# Changing a minibinder against a Staphylococcus phage protein

The target is a phage protein from Staphylococcus.

Target sequence: MLTTIKQSDNNVKYNKQKNRITVQALTTDKPVEMGTTQTVDPNYQTFKTYELDNNVFQALKDNDNLCVMLDNNKDSNILASIHRGNLTVVVNKGLYGLSIEVDDKPIMQEFIKLVQQNKVKSVQIYTDEVTSMNKLIEKIGKIKAISINTR

Starting binder sequence: MTLKELVKLAGKGKVKLKGVNFEMGLETDENGKKWLWFRDLDDDDPDAEHYIPLSSAVNKFKRYL

The predicted pose of the binder on its target:
């Protein structure tokens, strides 16, 4: 069972000169919505709102199988992965960020267009475990996948 | 570029690859896993620390050969 953590209104930038898209996937200055894969009912969402501890990202380096999808599309349409070398993670105090190298694949070209049109609405992570107390997320386990959502 | 060559570059601390100024280092986490961290010093956010597993870092830096 995976836990999902979603944050909306993410900062997303396309830098054409560096051939790169950067995404602020989670920031501790905004709340997140947390649920489980068993609770994703399109007619009735059971997500609950949490705050993130300021130090929650200190331990998140060990995500070497991480991939990034567009709109939860798991098939051959991933945007980037650590293994491919076109994804790196930026971890600062209060930020879990993604650096995605742009390629010429059709899914990436569509993603660029969506970024330029300000269509990114949220970023959702899938993790194996979350430790929380009193609506404060204190620890996030391994991040298994990330979806950049446009709807 | 081979992994051995990349490790040697990271050991220098600051390197220039294809005109881009990087700061690099190796880091071992609490589980013994090795990471490359780097900063792109010519970037809009030169203080941003990027992390990639050392085993995947060769693919990341291929374009700088």
């Amino acid at each position: 069972m995976l836990t999902t953590i979603k944050q909306s209104d993410n900062n997303v930038k396309y830098n054409k000169q560096k051939n790169r898209i950067t995404v602020q996937a989670l920031t501790t200055d905004k709340p997140v919505e947390m649920g489980t894969t068993q609770t994703v009912d399109p007619n009735y969402q059971t997500f609950k709102t949490y705050e993130l501890d300021n130090n929650v990202f200190q331990a998140l380096k060990d995500n070497d199988n991480l991939c990034v999808m567009l709109d939860n599309n798991k098939d051959s349409n991933i945007l980037a992965s650590i293994h491919r070398g076109n994804l790196t993670v930026v971890v600062n105090k209060g930020l879990y960020g993604l650096s995605i190298e742009v390629d010429d694949k059709p899914i990436m070209q569509e993603f660029i267009k969506l970024v330029q049109q300000n269509k990114v609405k949220s970023v959702q992570i899938y993790t194996d475990e979350v430790t929380s107390m009193n609506k404060l997320i204190e620890k996030i386990g391994k991040i298994k996948a990330i979806s950049i959502n446009t709807r | 570029m081979t992994l051995k060559e990349l490790v040697k570059l990271a050991g220098k601390g600051k390197v220039k690859l294809k005109g881009v100024n990087f700061e690099m280092g190796l880091e071992t986490d609490e589980n013994g896993k090795k990471w490359l961290w780097f900063r792109d010093l010519d970037d809009d956010d030169p203080d941003a620390e990027h992390y990639i597993p050392l085993s995947s870092a060769v693919n990341k830096f291929k374009r700088y050969l």

Every structure and binding outcome described here is a computer prediction, and none has been measured.

1. What happens when E27K reverses a charge on the binder's second strand? The mutant ranks about level with the starting design, which remains the baseline. Neither settles into a reliable position on the target, so there are no contacts to compare.

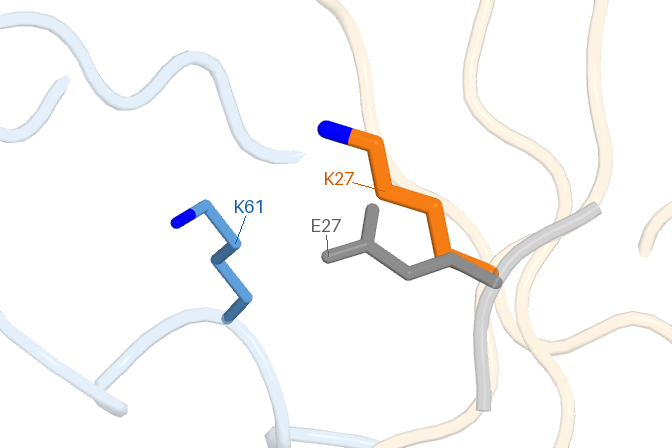
E27K is shown with target K61, with the old side chain gray, the new one orange and the target residue blue. Here and below, any dashes link polar atoms that lie close in one sampled model; the text counts only contacts that most of the models share.

2. What does F38V do, trading an aromatic ring on the binder's third strand for a small branched side chain? It is disfavored by the calculation, and F38 stays. With the binder's placement uncertain before and after, no contact explains the decline.

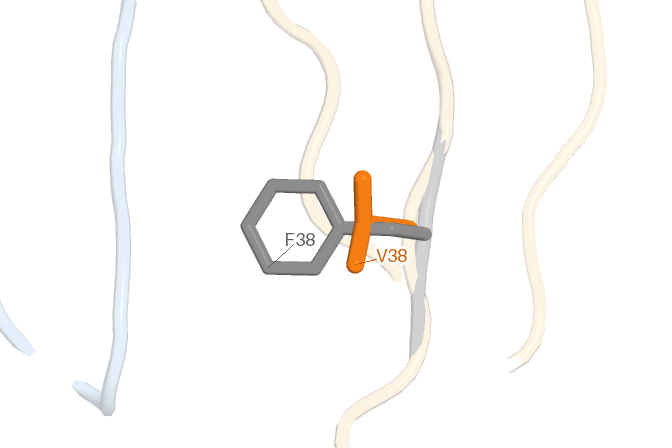
F38V is seen close up, with the old binder laid onto the new pose.

3. How does H50S fare, with a small hydroxyl side chain replacing histidine on the fourth strand? This mutant ranks worse and is set aside. There is still no dependable interface from which to read a cause.

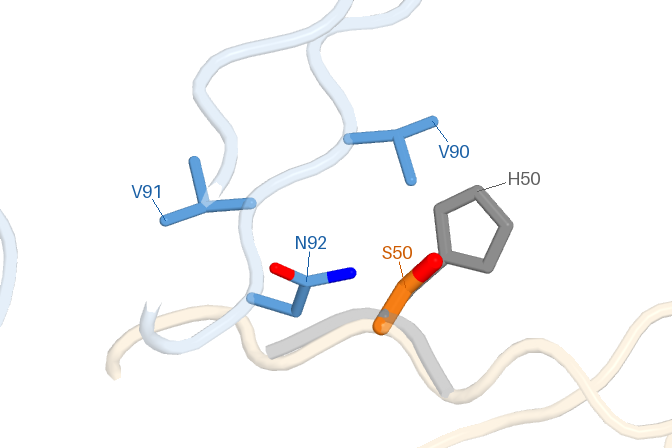
H50S appears with target V90, V91 and N92, with the old binder overlaid on the new pose.

4. What if K33G on the third strand is combined with E49P on the fourth? The predicted effect is negative, and neither change is kept. Glycine and proline both tend to destabilize strands, which may matter here, though neither design is placed well enough to judge its contacts.

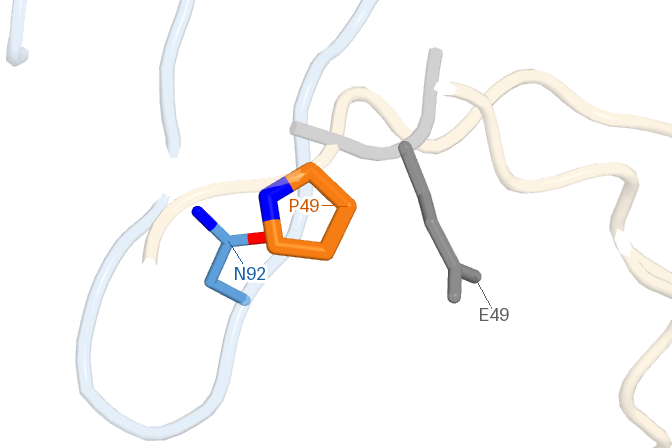
E49P is shown beside target N92.

5. How does the binder respond to F38E together with the loop change D43G? It is expected to be a weaker binder than the baseline, so the pair is dropped. A negative charge is added in one place and removed in another, but the docking remains unresolved and offers no explanation.

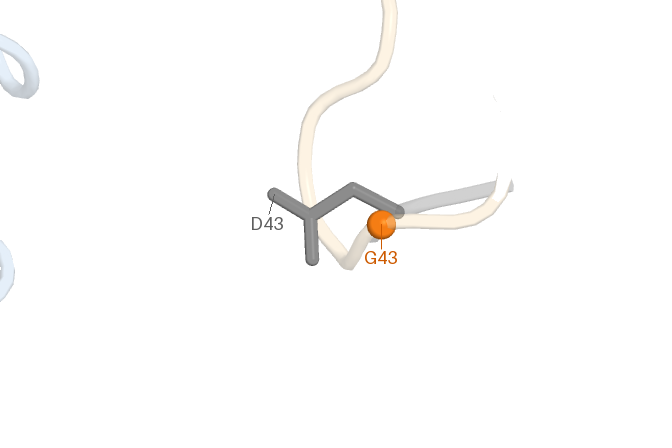
D43G is shown with the old binder superimposed on the new pose.

6. What about D29Y and H50V, which make the second and fourth strands more hydrophobic? The mutant is inferior by the score, and the starting design stays. Once more, no trustworthy contacts are available to account for the result.

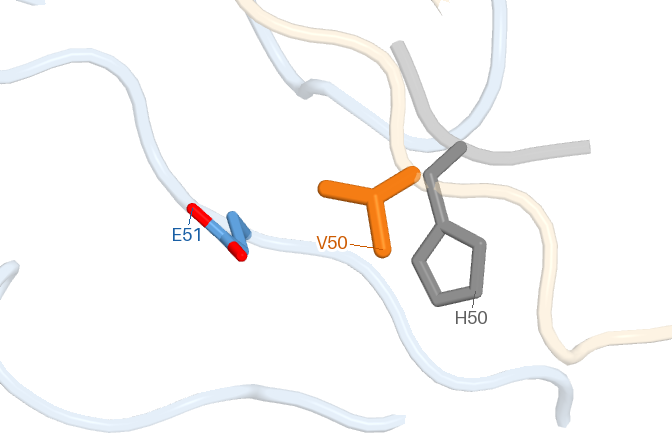
H50V is drawn with target E51, with the old binder laid onto the new pose.

7. What follows from K33H and D40Y, both on the third strand? This mutant ranks far better and becomes the baseline. The binder now takes a well-defined position, with its Y40 resting against target R20 and its H33 just brushing target D62. An aromatic ring can lie along arginine's flat charged group, which may help, but the gain cannot be assigned to either change alone.

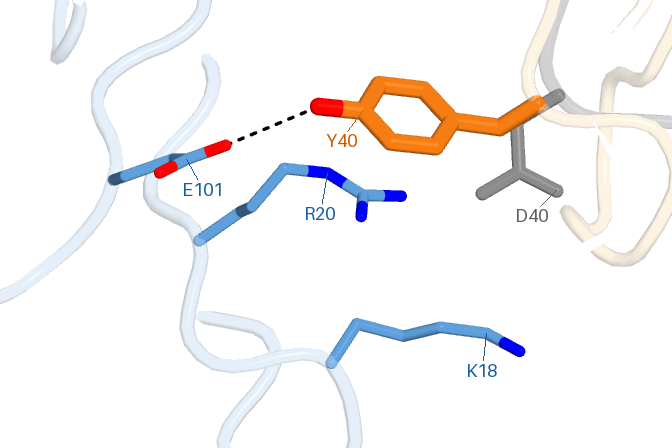
D40Y is shown among target K18, R20 and E101.

8. What if Y40D restores the aspartate while K60H alters the second helix? The pair is favored by the calculation and is carried forward. Binder D40 replaces the ring's contact with salt bridges to target K18 and R20, a natural match for that basic patch. Binder K60 lay against target G85 and paired with E101, whereas H60 hydrogen-bonds to the G85 backbone and nestles against G85, T88 and E101. Elsewhere, binder D43 and D44 gain hydrogen bonds to target N15, binder P53 meets target N63, and binder R63 loses its salt bridge to target E101. Either change could be responsible, but tyrosine is evidently dispensable in this setting.

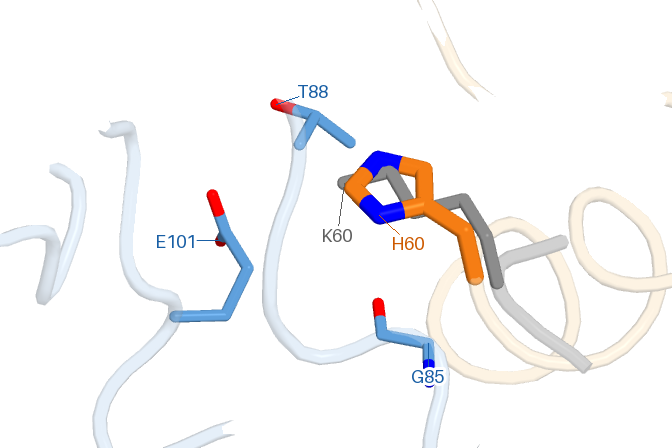
K60H is shown with target G85, T88 and E101.

9. How do two asparagines on the second helix, S56N and H60N, compare with this baseline? The predicted effect is strongly negative, and both are discarded. Binder S56 sat against target I82, and H60 against target G85, T88 and E101, but the mutant has no reliable placement. Asparagine may be too large at the first site or a poor substitute for the ring at the second.

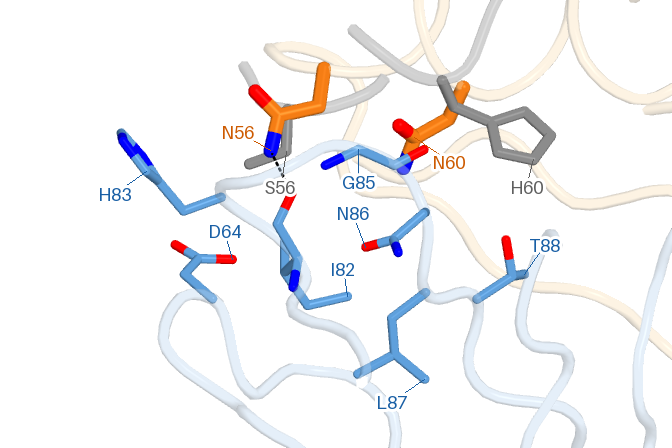
H60N and S56N appear with target D64, I82, H83, G85 and T88.

10. What comes of P53L on the fourth strand with H60I? The mutant is far inferior by the score and is not kept. Its docking becomes uncertain, whereas binder P53 had fitted against target N63, D64 and I82. Losing proline's compact shape, or the hydrogen bond from H60 to target G85, could be the cause.

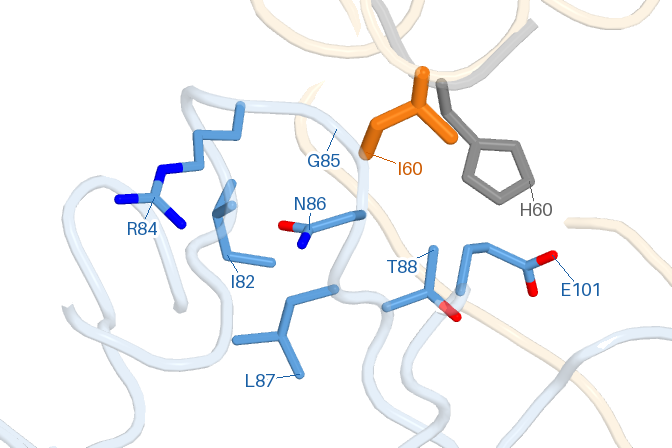
H60I is laid onto the earlier design's pose, near target G85, T88 and E101.

11. And if H60L is paired with the loop change D44N? This mutant ranks worse, leaving the baseline in place. Binder L60 still touches target G85, but without histidine's hydrogen bond or its contacts with T88 and E101. Binder D44 had a salt bridge to target K13 and a hydrogen bond to N15, while neutral N44 only grazes N15. Both positions give up polar interactions, so both may contribute.

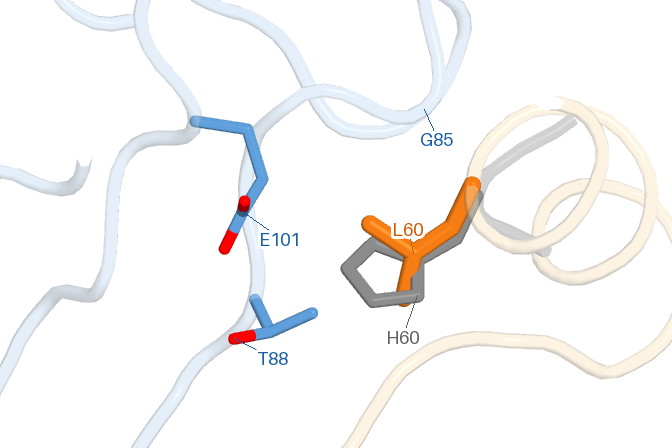
H60L is drawn with target G85, T88 and E101.

12. What do the neighboring helix changes N59Y and H60Q produce? The result is expected to be a much weaker binder and is set aside. In the baseline, binder N59 and H60 hydrogen-bond to the target backbone at H83 and G85, respectively, while the mutant finds no settled position. Such bonds depend on reach and angle, which a bulky tyrosine or a flexible glutamine may fail to reproduce.

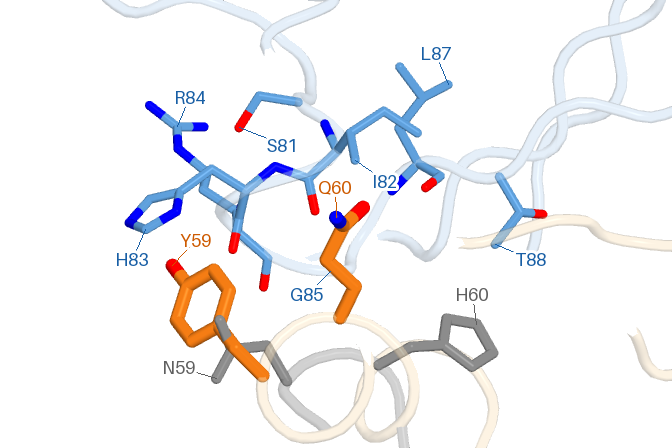
H60Q and N59Y are overlaid on the earlier design's pose, with target I82, H83, R84, G85 and T88.

13. What happens with D40L on the third strand and E49D on the fourth? The calculation strongly disfavors them, and neither is retained. The complex is no longer well defined. Binder E49 only skimmed target V89 through N92, whereas D40 paired with target K18 and R20. Leucine cannot make those salt bridges or offer a flat ring as tyrosine does, a plausible cause, although E49D may also matter.

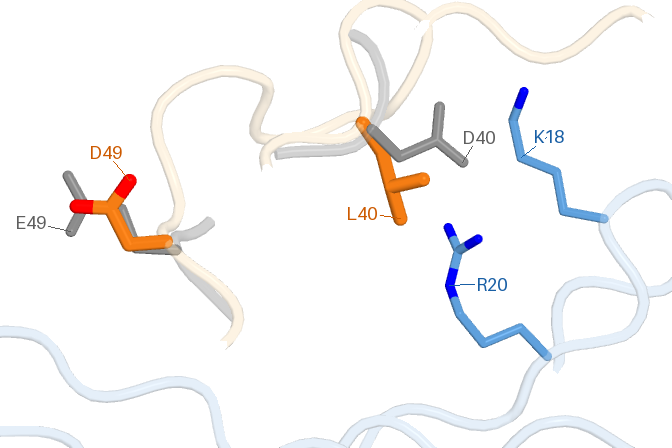
E49D and D40L are shown with target K18 and R20.

14. Where do P53D on the fourth strand and S56M on the second helix leave the design? The predicted effect is large and negative, and both are dropped. Binder P53 and S56 both touch target I82 in the baseline, but the mutant's position is unresolved. An aspartate could be repelled by nearby target D64, and methionine may be too long for the space serine occupies.

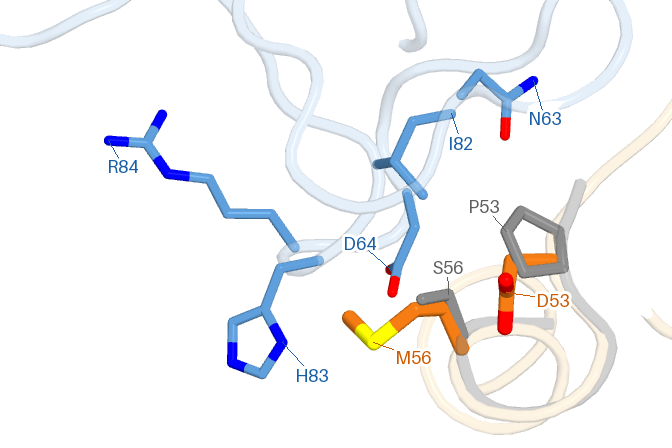
S56M and P53D are superimposed on the earlier design's pose, with target N63, D64, I82, H83 and R84.

15. How does the binder take E27D, which shortens an acid, with D40N, which turns one into an amide? It ranks far worse, so the baseline holds. Binder E27 had formed a salt bridge with target K61, as D40 had with K18 and R20, and the mutant cannot be placed with any certainty. Shorter reach, lost charge or both may undermine these pairings.

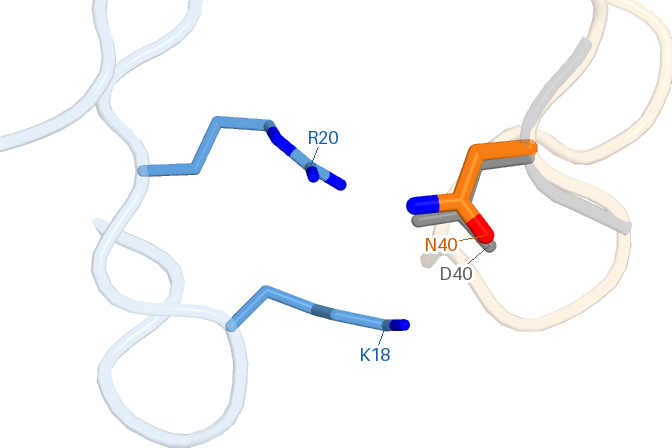
D40N is laid onto the earlier design's pose beside target K18 and R20.

16. What results from H50E on the fourth strand with N59V on the second helix? This mutant is far inferior by the score and is discarded. It has no dependable placement, while in the baseline binder H50 hydrogen-bonds to target T88 and lies against T88 and V90. A charged glutamate may suit that partly nonpolar surface poorly, and valine's side chain cannot replace the hydrogen bond from binder N59 to the backbone of target H83.

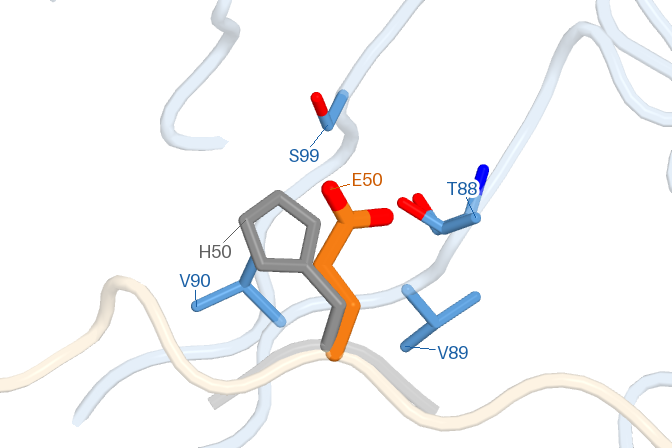
H50E is overlaid on the earlier design's pose, with target T88, V89, V90 and S99.

17. What does W35I do, exchanging a large aromatic group on the third strand for a smaller branched one? The mutant is expected to be a stronger binder and becomes the baseline. Binder W35 rests on target K61, D62 and N63, and I35 keeps the contacts with K61 and D62. Binder P53 also parts from target N63, while binder E49 gains a backbone-to-backbone hydrogen bond with target V91. Isoleucine suits strands, and its smaller size may let the binder's fourth strand pair more fully with the target's strand.

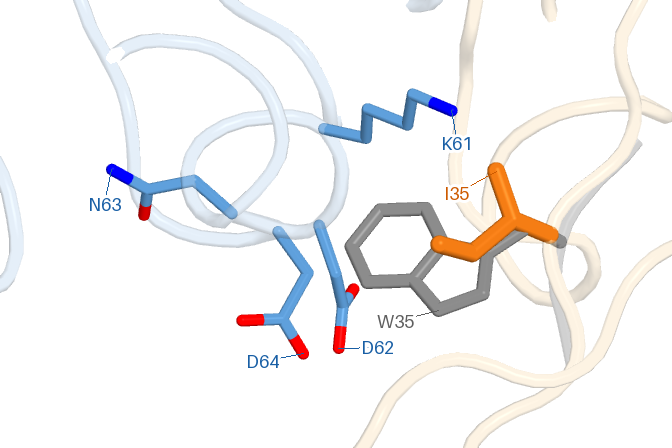
W35I is shown with target K61, D62, N63 and D64.

18. How does a larger ring fare on the fourth strand, in H50Y? It is strongly disfavored by the calculation, and histidine stays. Binder Y50 lies against target T88, V90 and S99 but lacks histidine's hydrogen bond to T88, and binder D44 loses its hydrogen bond to target N15. The broader contact apparently fails to make up for these polar interactions, perhaps because the extra bulk shifts the binder.

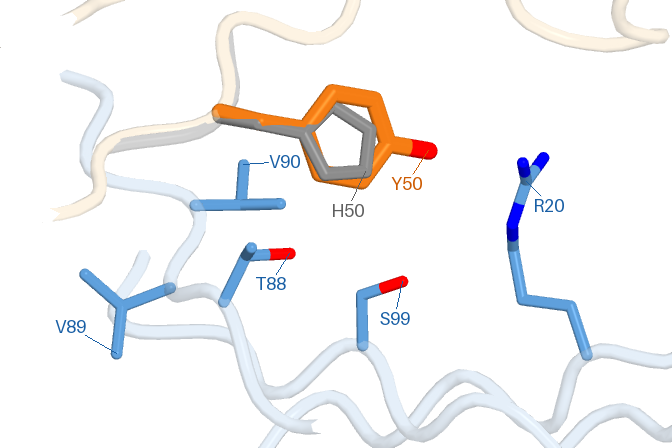
H50Y appears with target R20, T88, V89, V90 and S99.

19. What if D43W in the loop is combined with R63N on the second helix? The mutant ranks far worse, and neither change is kept. Binder D43 hydrogen-bonds to target N15 and forms a salt bridge with R20, whereas W43 merely grazes target K18 and R20. Binder R63 bonds to the backbone of target G85 and rests on E101, but the shorter asparagine makes no consistent contact. Binder D44 also loses its links to target K13 and N15, so losses in both loop and helix probably contribute.

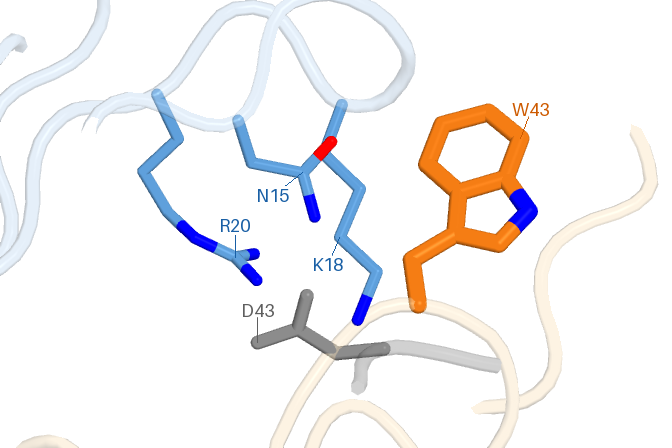
D43W is drawn with target N15, K18 and R20.

The best design overall carries K33H, W35I and K60H, with position 40 back at its original aspartate. It ranks far better than the starting design and has a well-defined predicted interface.

Final binder sequence: MTLKELVKLAGKGKVKLKGVNFEMGLETDENGHKILWFRDLDDDDPDAEHYIPLSSAVNHFKRYL

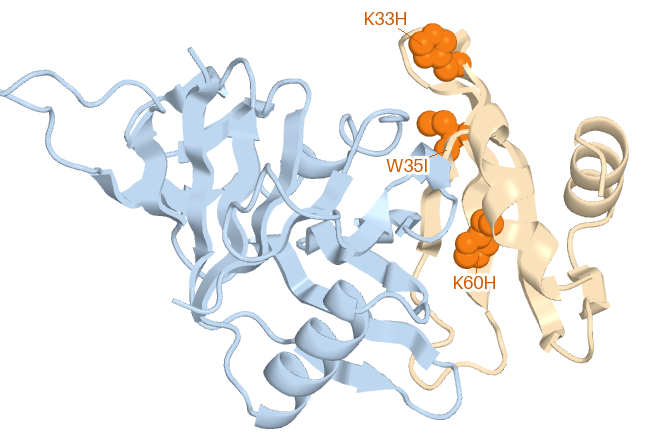
The whole final complex is shown with the target pale blue, the binder pale orange and the side chains that differ from the start as orange spheres.

What, then, does this target want from a binder? The predictions favor a strand laid alongside the target's own, with the backbones of binder E49 and Y51 bonded to target V91 and V89. Binder F38 and I52 supply hydrophobic contact with target T88, and histidine at binder position 50 hydrogen-bonds to that same threonine. They also favor acids facing the target's basic residues: binder D40 with target K18 and R20, D43 with R20, D44 with K13, and E27 with K61.

Along the second helix, the favored side chains hydrogen-bond to the target backbone, with binder N59 reaching target H83, and binder H60 and R63 reaching target G85. Compact binder residues P53 and S56 fit against target I82. Near target D62, the preferred design has histidine at binder position 33 and isoleucine in place of tryptophan at 35.

The clearest thing to avoid, by these predictions, is tyrosine at binder position 50. Paired changes also argue, less directly, against removing the charges at 43 and 44, putting leucine or asparagine at 40, adding bulk or charge at 53 and 56, and replacing the hydrogen-bonding side chains at 59, 60 and 63.